Biochemist: The target is a PadR family transcriptional regulator from Dielma fastidiosa: MKKRIVSPVLVYVMLLFSFYKANIPNDNLISLTLSNIDITIELGNNEYRYWMEVMLTMARERFQTLTEQMFYILLCLREECCGTDIMAKVKQLSDGRVMVGPGTLYNLLENFVLADLIVETKVEGRKRSYIITEAGQQALADEVQRLKCLIHDYQKPII

The starting minibinder is: MGEELRYNLDEFAETGEVRYLVRAKRVLREMEKYYAEKGELEEFLRRYPDSIEQFMMQFAEHMAQ

Computed backbone of the complex, before any changes:
């Protein structure tokens, strides 16, 4: 896949998305836009913390619903676990219905860490182990609730 | 800390491997904590503006894929 360098325009689009979700006044956004050709944005304490939190929120939006692979990986990580054990546990828990190869697994794990859904531990030197965070447990609980709603709706009469 | 941050951002730019972005995020958070605990977060922002901007751009690009 061809990689593109992030431009000031992409940063601007990200800020617009964040403005919409964070309800930031348009005047503040316009000021950032007019000065953003020079990426040296004057960031103070509150602006820096705000934008870092916005970026974490963006990362987590990718996980508002979970694929089966994501669900079982997070479920396994309710206990500290290394990558090879995760692959075996996902297959075991799903009775063979769901499998994750090493490349896909480590890509998902790294994106979960980036979104703070799991944290990497240093229990075993060169082996990397992970455990779920409070945010990751909330993502699991939200997905379970979503699925319960789907099952309930399926049982409704269609009119 | 500054050198480690720049190394991982450069490696992510060159390879595209997410692990470098993850490492850069961790280093940036550690730097932020170090300066914030000393009441010097504005000094952090002044000292590393290029690296902070690079991280924000690379993070946003990755999330937009």
């Amino acid at each position: 896949m061809k990689k593109r360098i992030v431009s000031p325009v992409l940063v601007y689009v990200m800020l617009l998305f964040s403005f919409y979700k964070a309800n930031i006044p348009n005047d503040n956004l316009i000021s950032l836009t007019l000065s953003n050709i020079d990426i040296t944005i004057e960031l103070g304490n509150n602006e820096y913390r705000y934008w870092m939190e916005v970026m974490l929120t963006m990362a987590r939006e990718r996980f508002q619903t979970l694929t089966e692979q994501m669900f079982y990986i997070l479920l396994c990580l309710r206990e500290e676990c290394c990558g090879t054990d995760i692959m075996a546990k996902v297959k075991q828990l799903s009775d063979g219905r769901v499998m994750v190869g090493p490349g896909t697994l480590y890509n998902l794990l790294e994106n979960f860490v980036l979104a703070d859904l799991i944290v990497e531990t240093k229990v075993e030197g060169r082996k990397r182990s992970y455990i779920i965070t409070e945010a990751g447990q909330q993502a699991l609980a939200d997905e379970v609730q979503r699925l319960k709603c789907l099952i309930h709706d399926y049982q409704k009469p269609i009119i | 800390m500054g050198e480690e941050l720049r190394y991982n951002l450069d490696e992510f730019a060159e390879t595209g491997e997410v692990r470098y972005l993850v490492r850069a995020k961790r280093v940036l958070r550690e730097m932020e904590k170090y300066y914030a605990e000393k009441g010097e977060l504005e000094e952090f922002l002044r000292r590393y503006p290029d690296s902070i901007e690079q991280f924000m751009m690379q993070f946003a690009e990755h999330m937009a894929q």

Structural biologist: All structures and effects on binding here are computed predictions, not measurements.

Biochemist: What happens on mutating the binder's glycine 16 to alanine, phenylalanine 44 to tyrosine and methionine 56 to lysine?

Structural biologist: Predicted affinity is far lower, with no reliable pose. Met56, in helix 4, lay against target Trp51 and Met55. Burying a charge there is probably costly, though the other mutations may contribute.

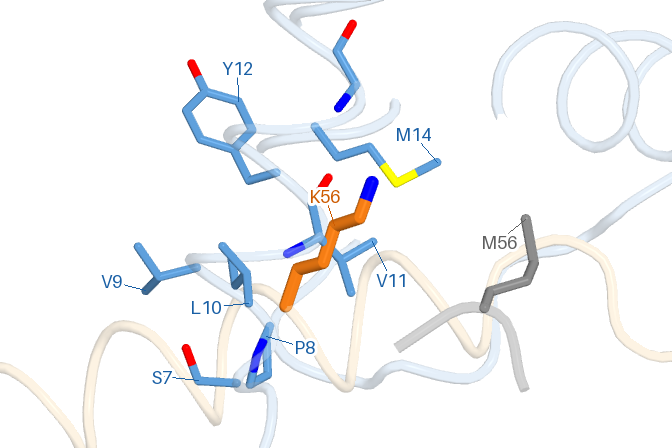
Methionine 56 to lysine on the reference pose, near target Val9 and Tyr12, with the old side chain gray, the new orange and target residues blue. Each close-up shows one of several predicted models, with close polar atoms joined by dashes; the description keeps to bonds found in a majority of the models.

Biochemist: And isoleucine 52 to valine with methionine 57 to tyrosine, in helix 4?

Structural biologist: The pair is predicted to be neutral, so the reference stays. The smaller valine still reaches target Tyr48, while Tyr57 only grazes target Val9.

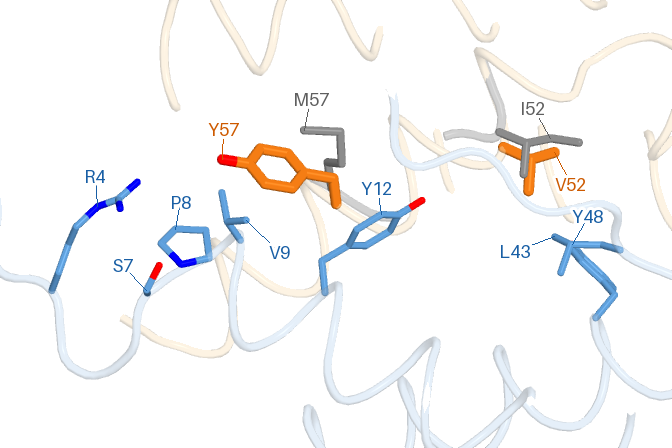
Isoleucine 52 to valine and methionine 57 to tyrosine, with target Val9 and Tyr48.

Biochemist: Valine 22 to alanine, leucine 41 to arginine and glutamate 61 to proline?

Structural biologist: They are predicted to impair binding severely, leaving the placement uncertain. Alanine may lose Val22's packing against target Glu110, Val113 and Leu114, and proline could disrupt helix 4.

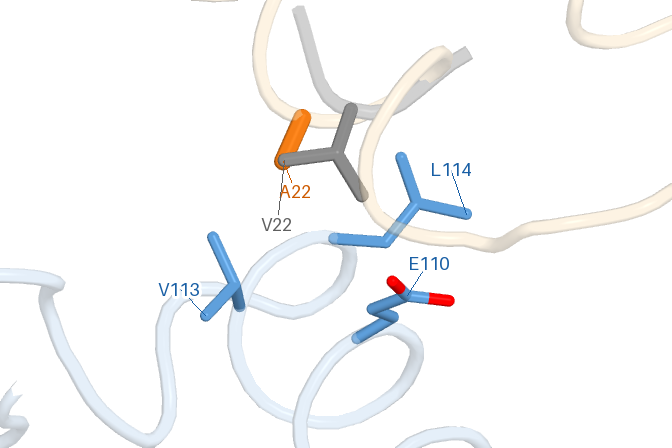
Valine 22 to alanine on the reference pose, with target Glu110, Val113 and Leu114.

Biochemist: What about leucine 28 to valine, methionine 56 to isoleucine and phenylalanine 59 to histidine?

Structural biologist: This variant is predicted to be strongly deleterious and docks unreliably. Phe59 covered target Met55, Ala59 and Leu114, a greasy patch that probably suits polar histidine poorly. Beta-branched valine and isoleucine may also weaken their helices.

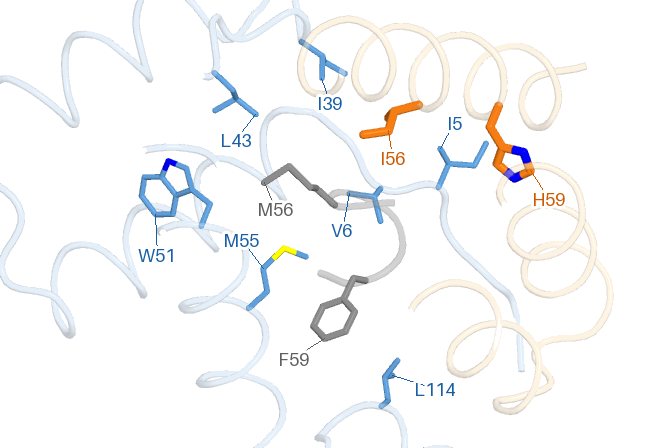
Methionine 56 to isoleucine and phenylalanine 59 to histidine on the reference pose, with target Trp51, Met55 and Leu114.

Biochemist: Leucine 41 to phenylalanine and methionine 56 to phenylalanine?

Structural biologist: Predicted affinity is higher, and this becomes the reference. In helix 3, Phe41 keeps target Asn45 and adds Tyr48 and Arg49. Phe56 keeps target Trp51 and Met55 and adds Tyr48 and Met52. The rings plausibly cover this target helix more fully, though neither can be credited alone.

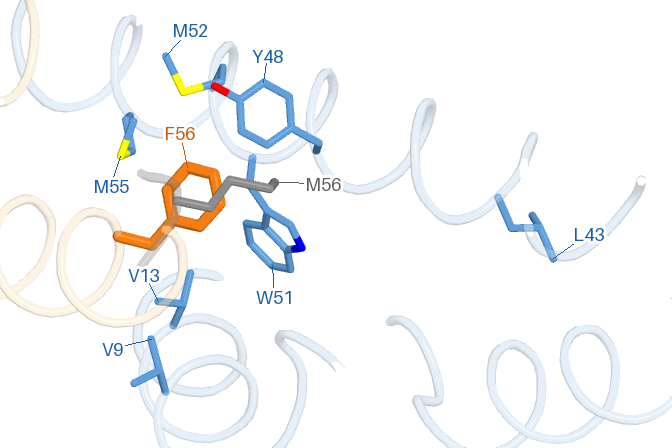
Methionine 56 to phenylalanine, with target Tyr48, Trp51, Met52 and Met55.

Biochemist: How do glutamate 32 to glutamine and glutamate 42 to tyrosine fare?

Structural biologist: They are predicted to impair binding greatly, and no dependable pose emerges. Glu32, in helix 2, hydrogen-bonded to target Tyr48 and formed a salt bridge with target Arg49. Losing that charge may matter, but so may the bulk added at binder position 42.

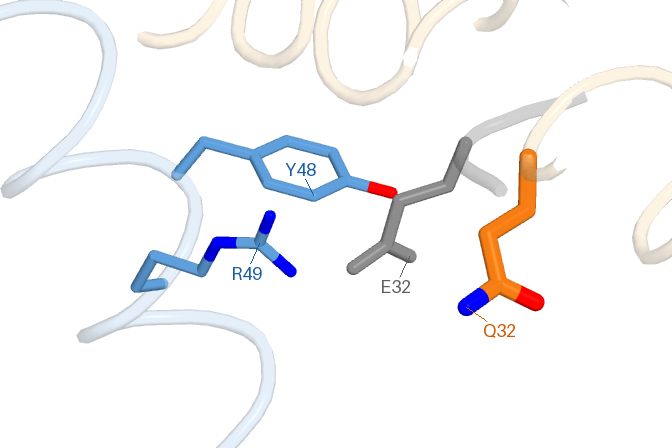
Glutamate 32 to glutamine on the reference pose, with target Tyr48 and Arg49.

Biochemist: Phenylalanine 41 to valine and leucine 45 to methionine, in helix 3?

Structural biologist: Predicted affinity is about the same, so neither is kept. The binder shifts, and Val41 gives up the ring's packing, while Met45 reaches target Tyr20 and Trp51. Gains and losses may cancel.

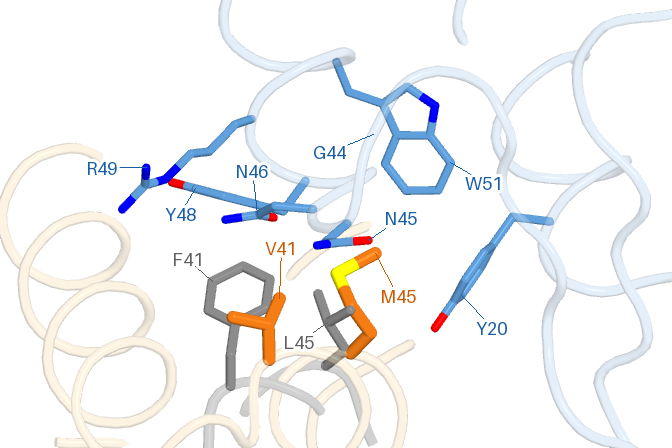
Phenylalanine 41 to valine and leucine 45 to methionine, with target Tyr20, Tyr48 and Trp51.

Biochemist: What about arginine 6 to lysine, aspartate 50 to phenylalanine and glutamate 53 to arginine?

Structural biologist: Together they are predicted to be beneficial, and all carry forward. The pose moves, but their contacts don't explain the gain: Lys6 and Phe50 have no persistent partner, and Arg53 only brushes target Tyr12 and Ile41.

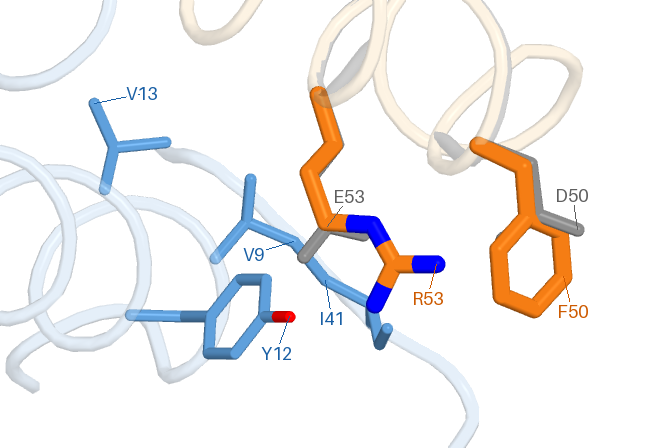
Aspartate 50 to phenylalanine and glutamate 53 to arginine in the new pose, with target Tyr12 and Ile41.

Biochemist: Glutamate 32 to tyrosine alone?

Structural biologist: That is predicted to be highly deleterious, without a trustworthy pose. Glu32 both rested against target Tyr48 and hydrogen-bonded to it, an arrangement a bulky, neutral ring probably cannot reproduce.

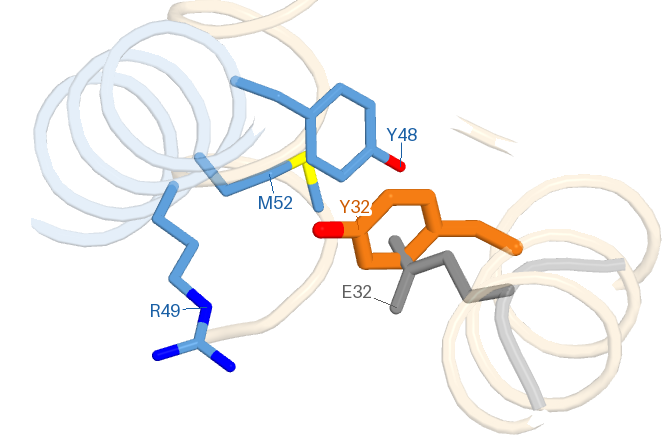
Glutamate 32 to tyrosine on the reference pose, with target Tyr48, Arg49 and Met52.

Biochemist: Glutamate 42 to proline, leucine 45 to glutamine and phenylalanine 56 to leucine?

Structural biologist: Predicted affinity is much lower, and the docking is uncertain. Leucine may underfill Phe56's place against target Trp51, Met52 and Met55. Glutamine makes a contact with target Tyr48 polar, and proline could distort helix 3.

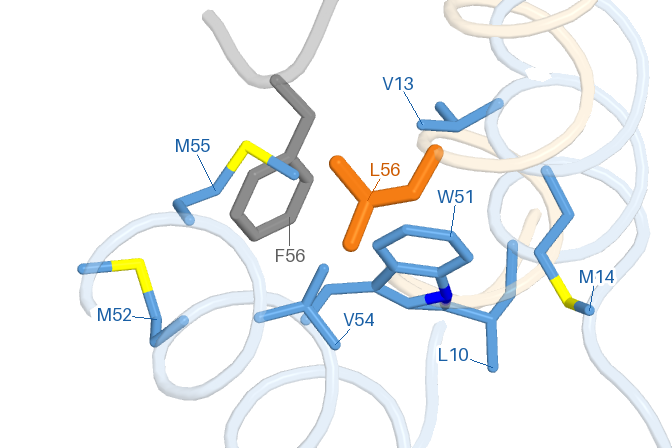
Phenylalanine 56 to leucine on the reference pose, with target Trp51, Met52 and Met55.

Biochemist: And alanine 64 to serine, near the binder's C-terminus?

Structural biologist: It is predicted to be neutral and isn't kept. Although the pose shifts, neither side chain steadily touches the target, which likely explains the tolerance.

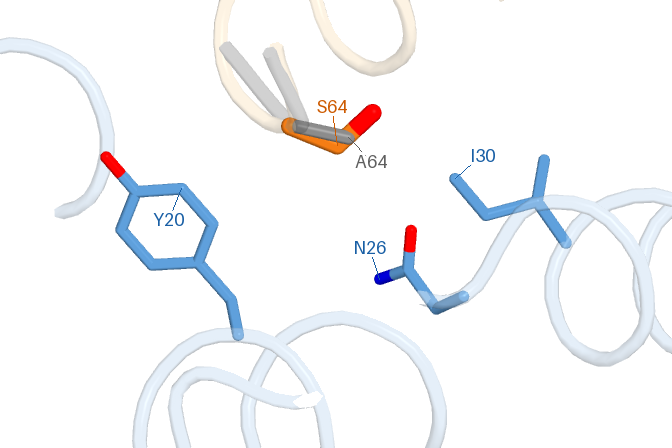
Alanine 64 to serine in the new pose, with target Tyr20, Asn26 and Ile30.

Biochemist: Lysine 25 to phenylalanine, glutamate 32 to phenylalanine and methionine 57 to arginine?

Structural biologist: These are predicted to impair binding sharply, with no convincing placement. Phenylalanines cannot replace Lys25's salt bridge to target Asp116 or Glu32's hydrogen bond to target Tyr48, and arginine puts charge where Met57 met target Tyr12. Any could be responsible.

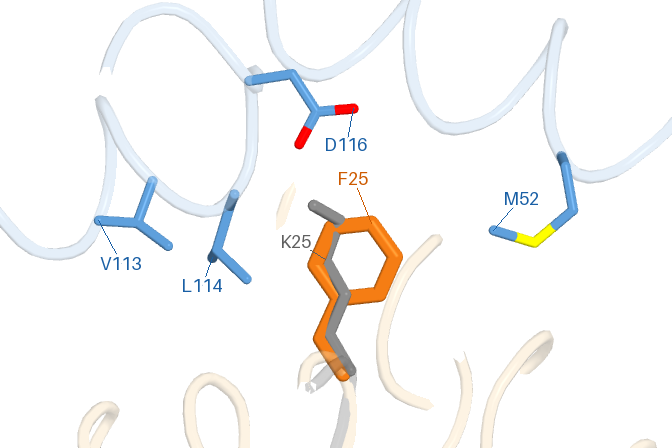
Lysine 25 to phenylalanine on the reference pose, with target Val113, Leu114 and Asp116.

Biochemist: What does leucine 28 to histidine do in helix 2?

Structural biologist: It is predicted to improve binding and gives the new reference. Leucine hardly reached target Tyr48, whereas histidine packs against it and makes a hydrogen bond. A small polar ring seems well matched to tyrosine. The binder also shifts, letting Arg53 hydrogen-bond to the backbone of target Glu42, which may help.

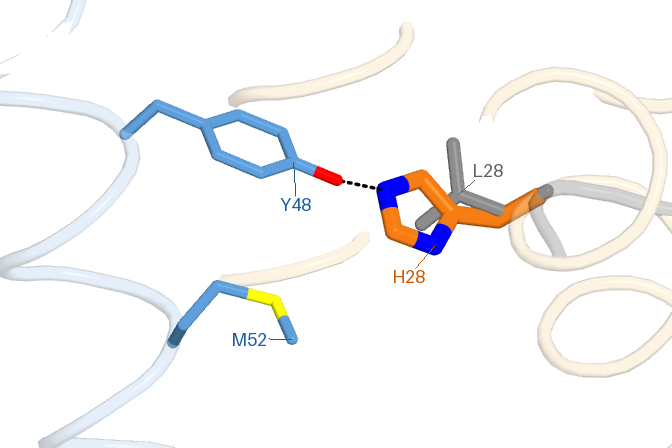
Leucine 28 to histidine in the new pose, with target Tyr48 and Met52.

Biochemist: Leucine 21 to phenylalanine with glutamine 54 to methionine?

Structural biologist: Predicted affinity is far lower, and the pose is unreliable. Leu21, in helix 2, sat against target Leu114, while Gln54 had no lasting contact. Crowding by the ring is plausible but unproven.

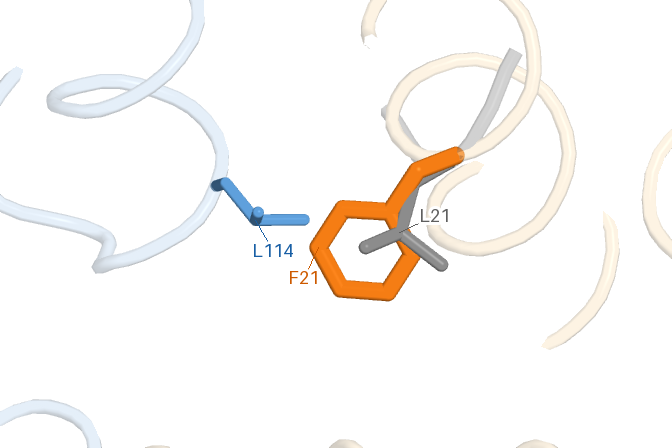
Leucine 21 to phenylalanine on the reference pose, with target Leu114.

Biochemist: Proline 49 to isoleucine, isoleucine 52 to valine and methionine 57 to serine?

Structural biologist: The combination is predicted to be strongly deleterious, with no settled pose. In this reference, Met57 lies against target Met14, Phe17 and Trp51, packing that small, polar serine would probably lose. Val52 appeared in a neutral variant, but in an earlier pose, and replacing Pro49 might alter the start of helix 4.

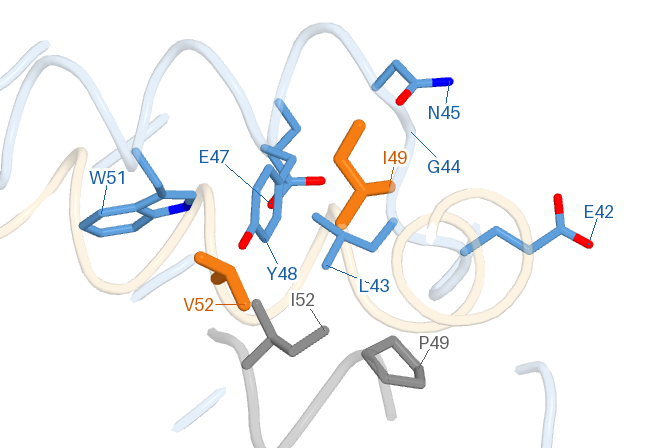
Proline 49 to isoleucine and isoleucine 52 to valine on the reference pose, with target Leu43 and Tyr48.

Biochemist: How about the binder's histidine 28 to serine, tyrosine 48 to histidine and methionine 63 to tryptophan?

Structural biologist: Predicted affinity is much lower. Ser28 loses the hydrogen bond and packing with target Tyr48, a likely cause. Binder position 48, in a loop, has no steady target contact either way. Trp63 touches more than methionine did, adding target Ala59, Phe63 and Asn111, so extra contact is no guarantee.

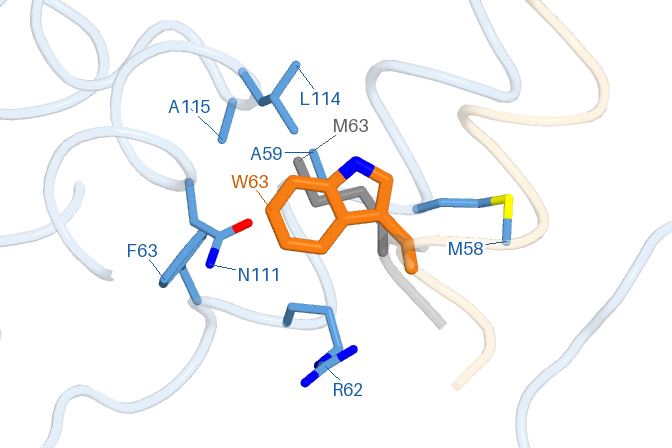
Methionine 63 to tryptophan, with target Met58, Arg62, Phe63 and Leu114.

Biochemist: Glutamate 42 to proline and arginine 46 to serine?

Structural biologist: They are predicted to impair binding heavily, leaving no credible pose. Contacts explain little, since Glu42 only skimmed target Asn45 and Arg46 had no regular target partner. Proline may destabilize helix 3, consistent with both variants containing Pro42.

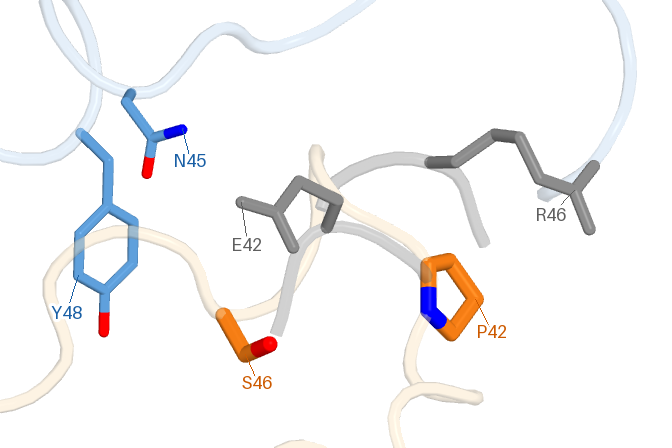
Glutamate 42 to proline and arginine 46 to serine on the reference pose, with target Asn45 and Tyr48.

Biochemist: Which design is best overall?

Structural biologist: The one carrying Lys6, His28, Phe41, Phe50, Arg53 and Phe56. Its predicted affinity is far higher than the starting design's, and its interface is confidently modelled: MGEELKYNLDEFAETGEVRYLVRAKRVHREMEKYYAEKGEFEEFLRRYPFSIRQFFMQFAEHMAQ

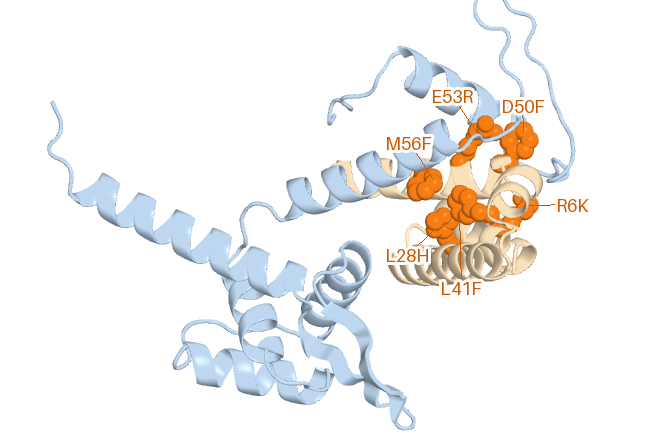
The final complex, with the target pale blue, the binder pale orange and mutated side chains as orange spheres.

Biochemist: So what does this target want from a binder?

Structural biologist: The predictions favor surrounding target Tyr48, with hydrogen bonds from binder His28 and Glu32 and hydrophobic side chains at positions 41, 44, 45 and 52. Along helix 4, they favor large nonpolar residues: Phe56 against target Trp51 and Met55, Met57 against target Phe17, and Phe59 and Met63 against target Leu114. Binder Leu21 and Val22 meet that same leucine. Positive charges complete the modelled interface, with Lys25 and Arg29 pairing with target Asp116, and Arg53 with target Glu47.

The predictions disfavor an aromatic ring at binder position 32. Less certainly, because those mutations come in groups, they also argue against polar replacements at 56, 57 or 59, serine at 28, extra bulk at 21 and new prolines within helices.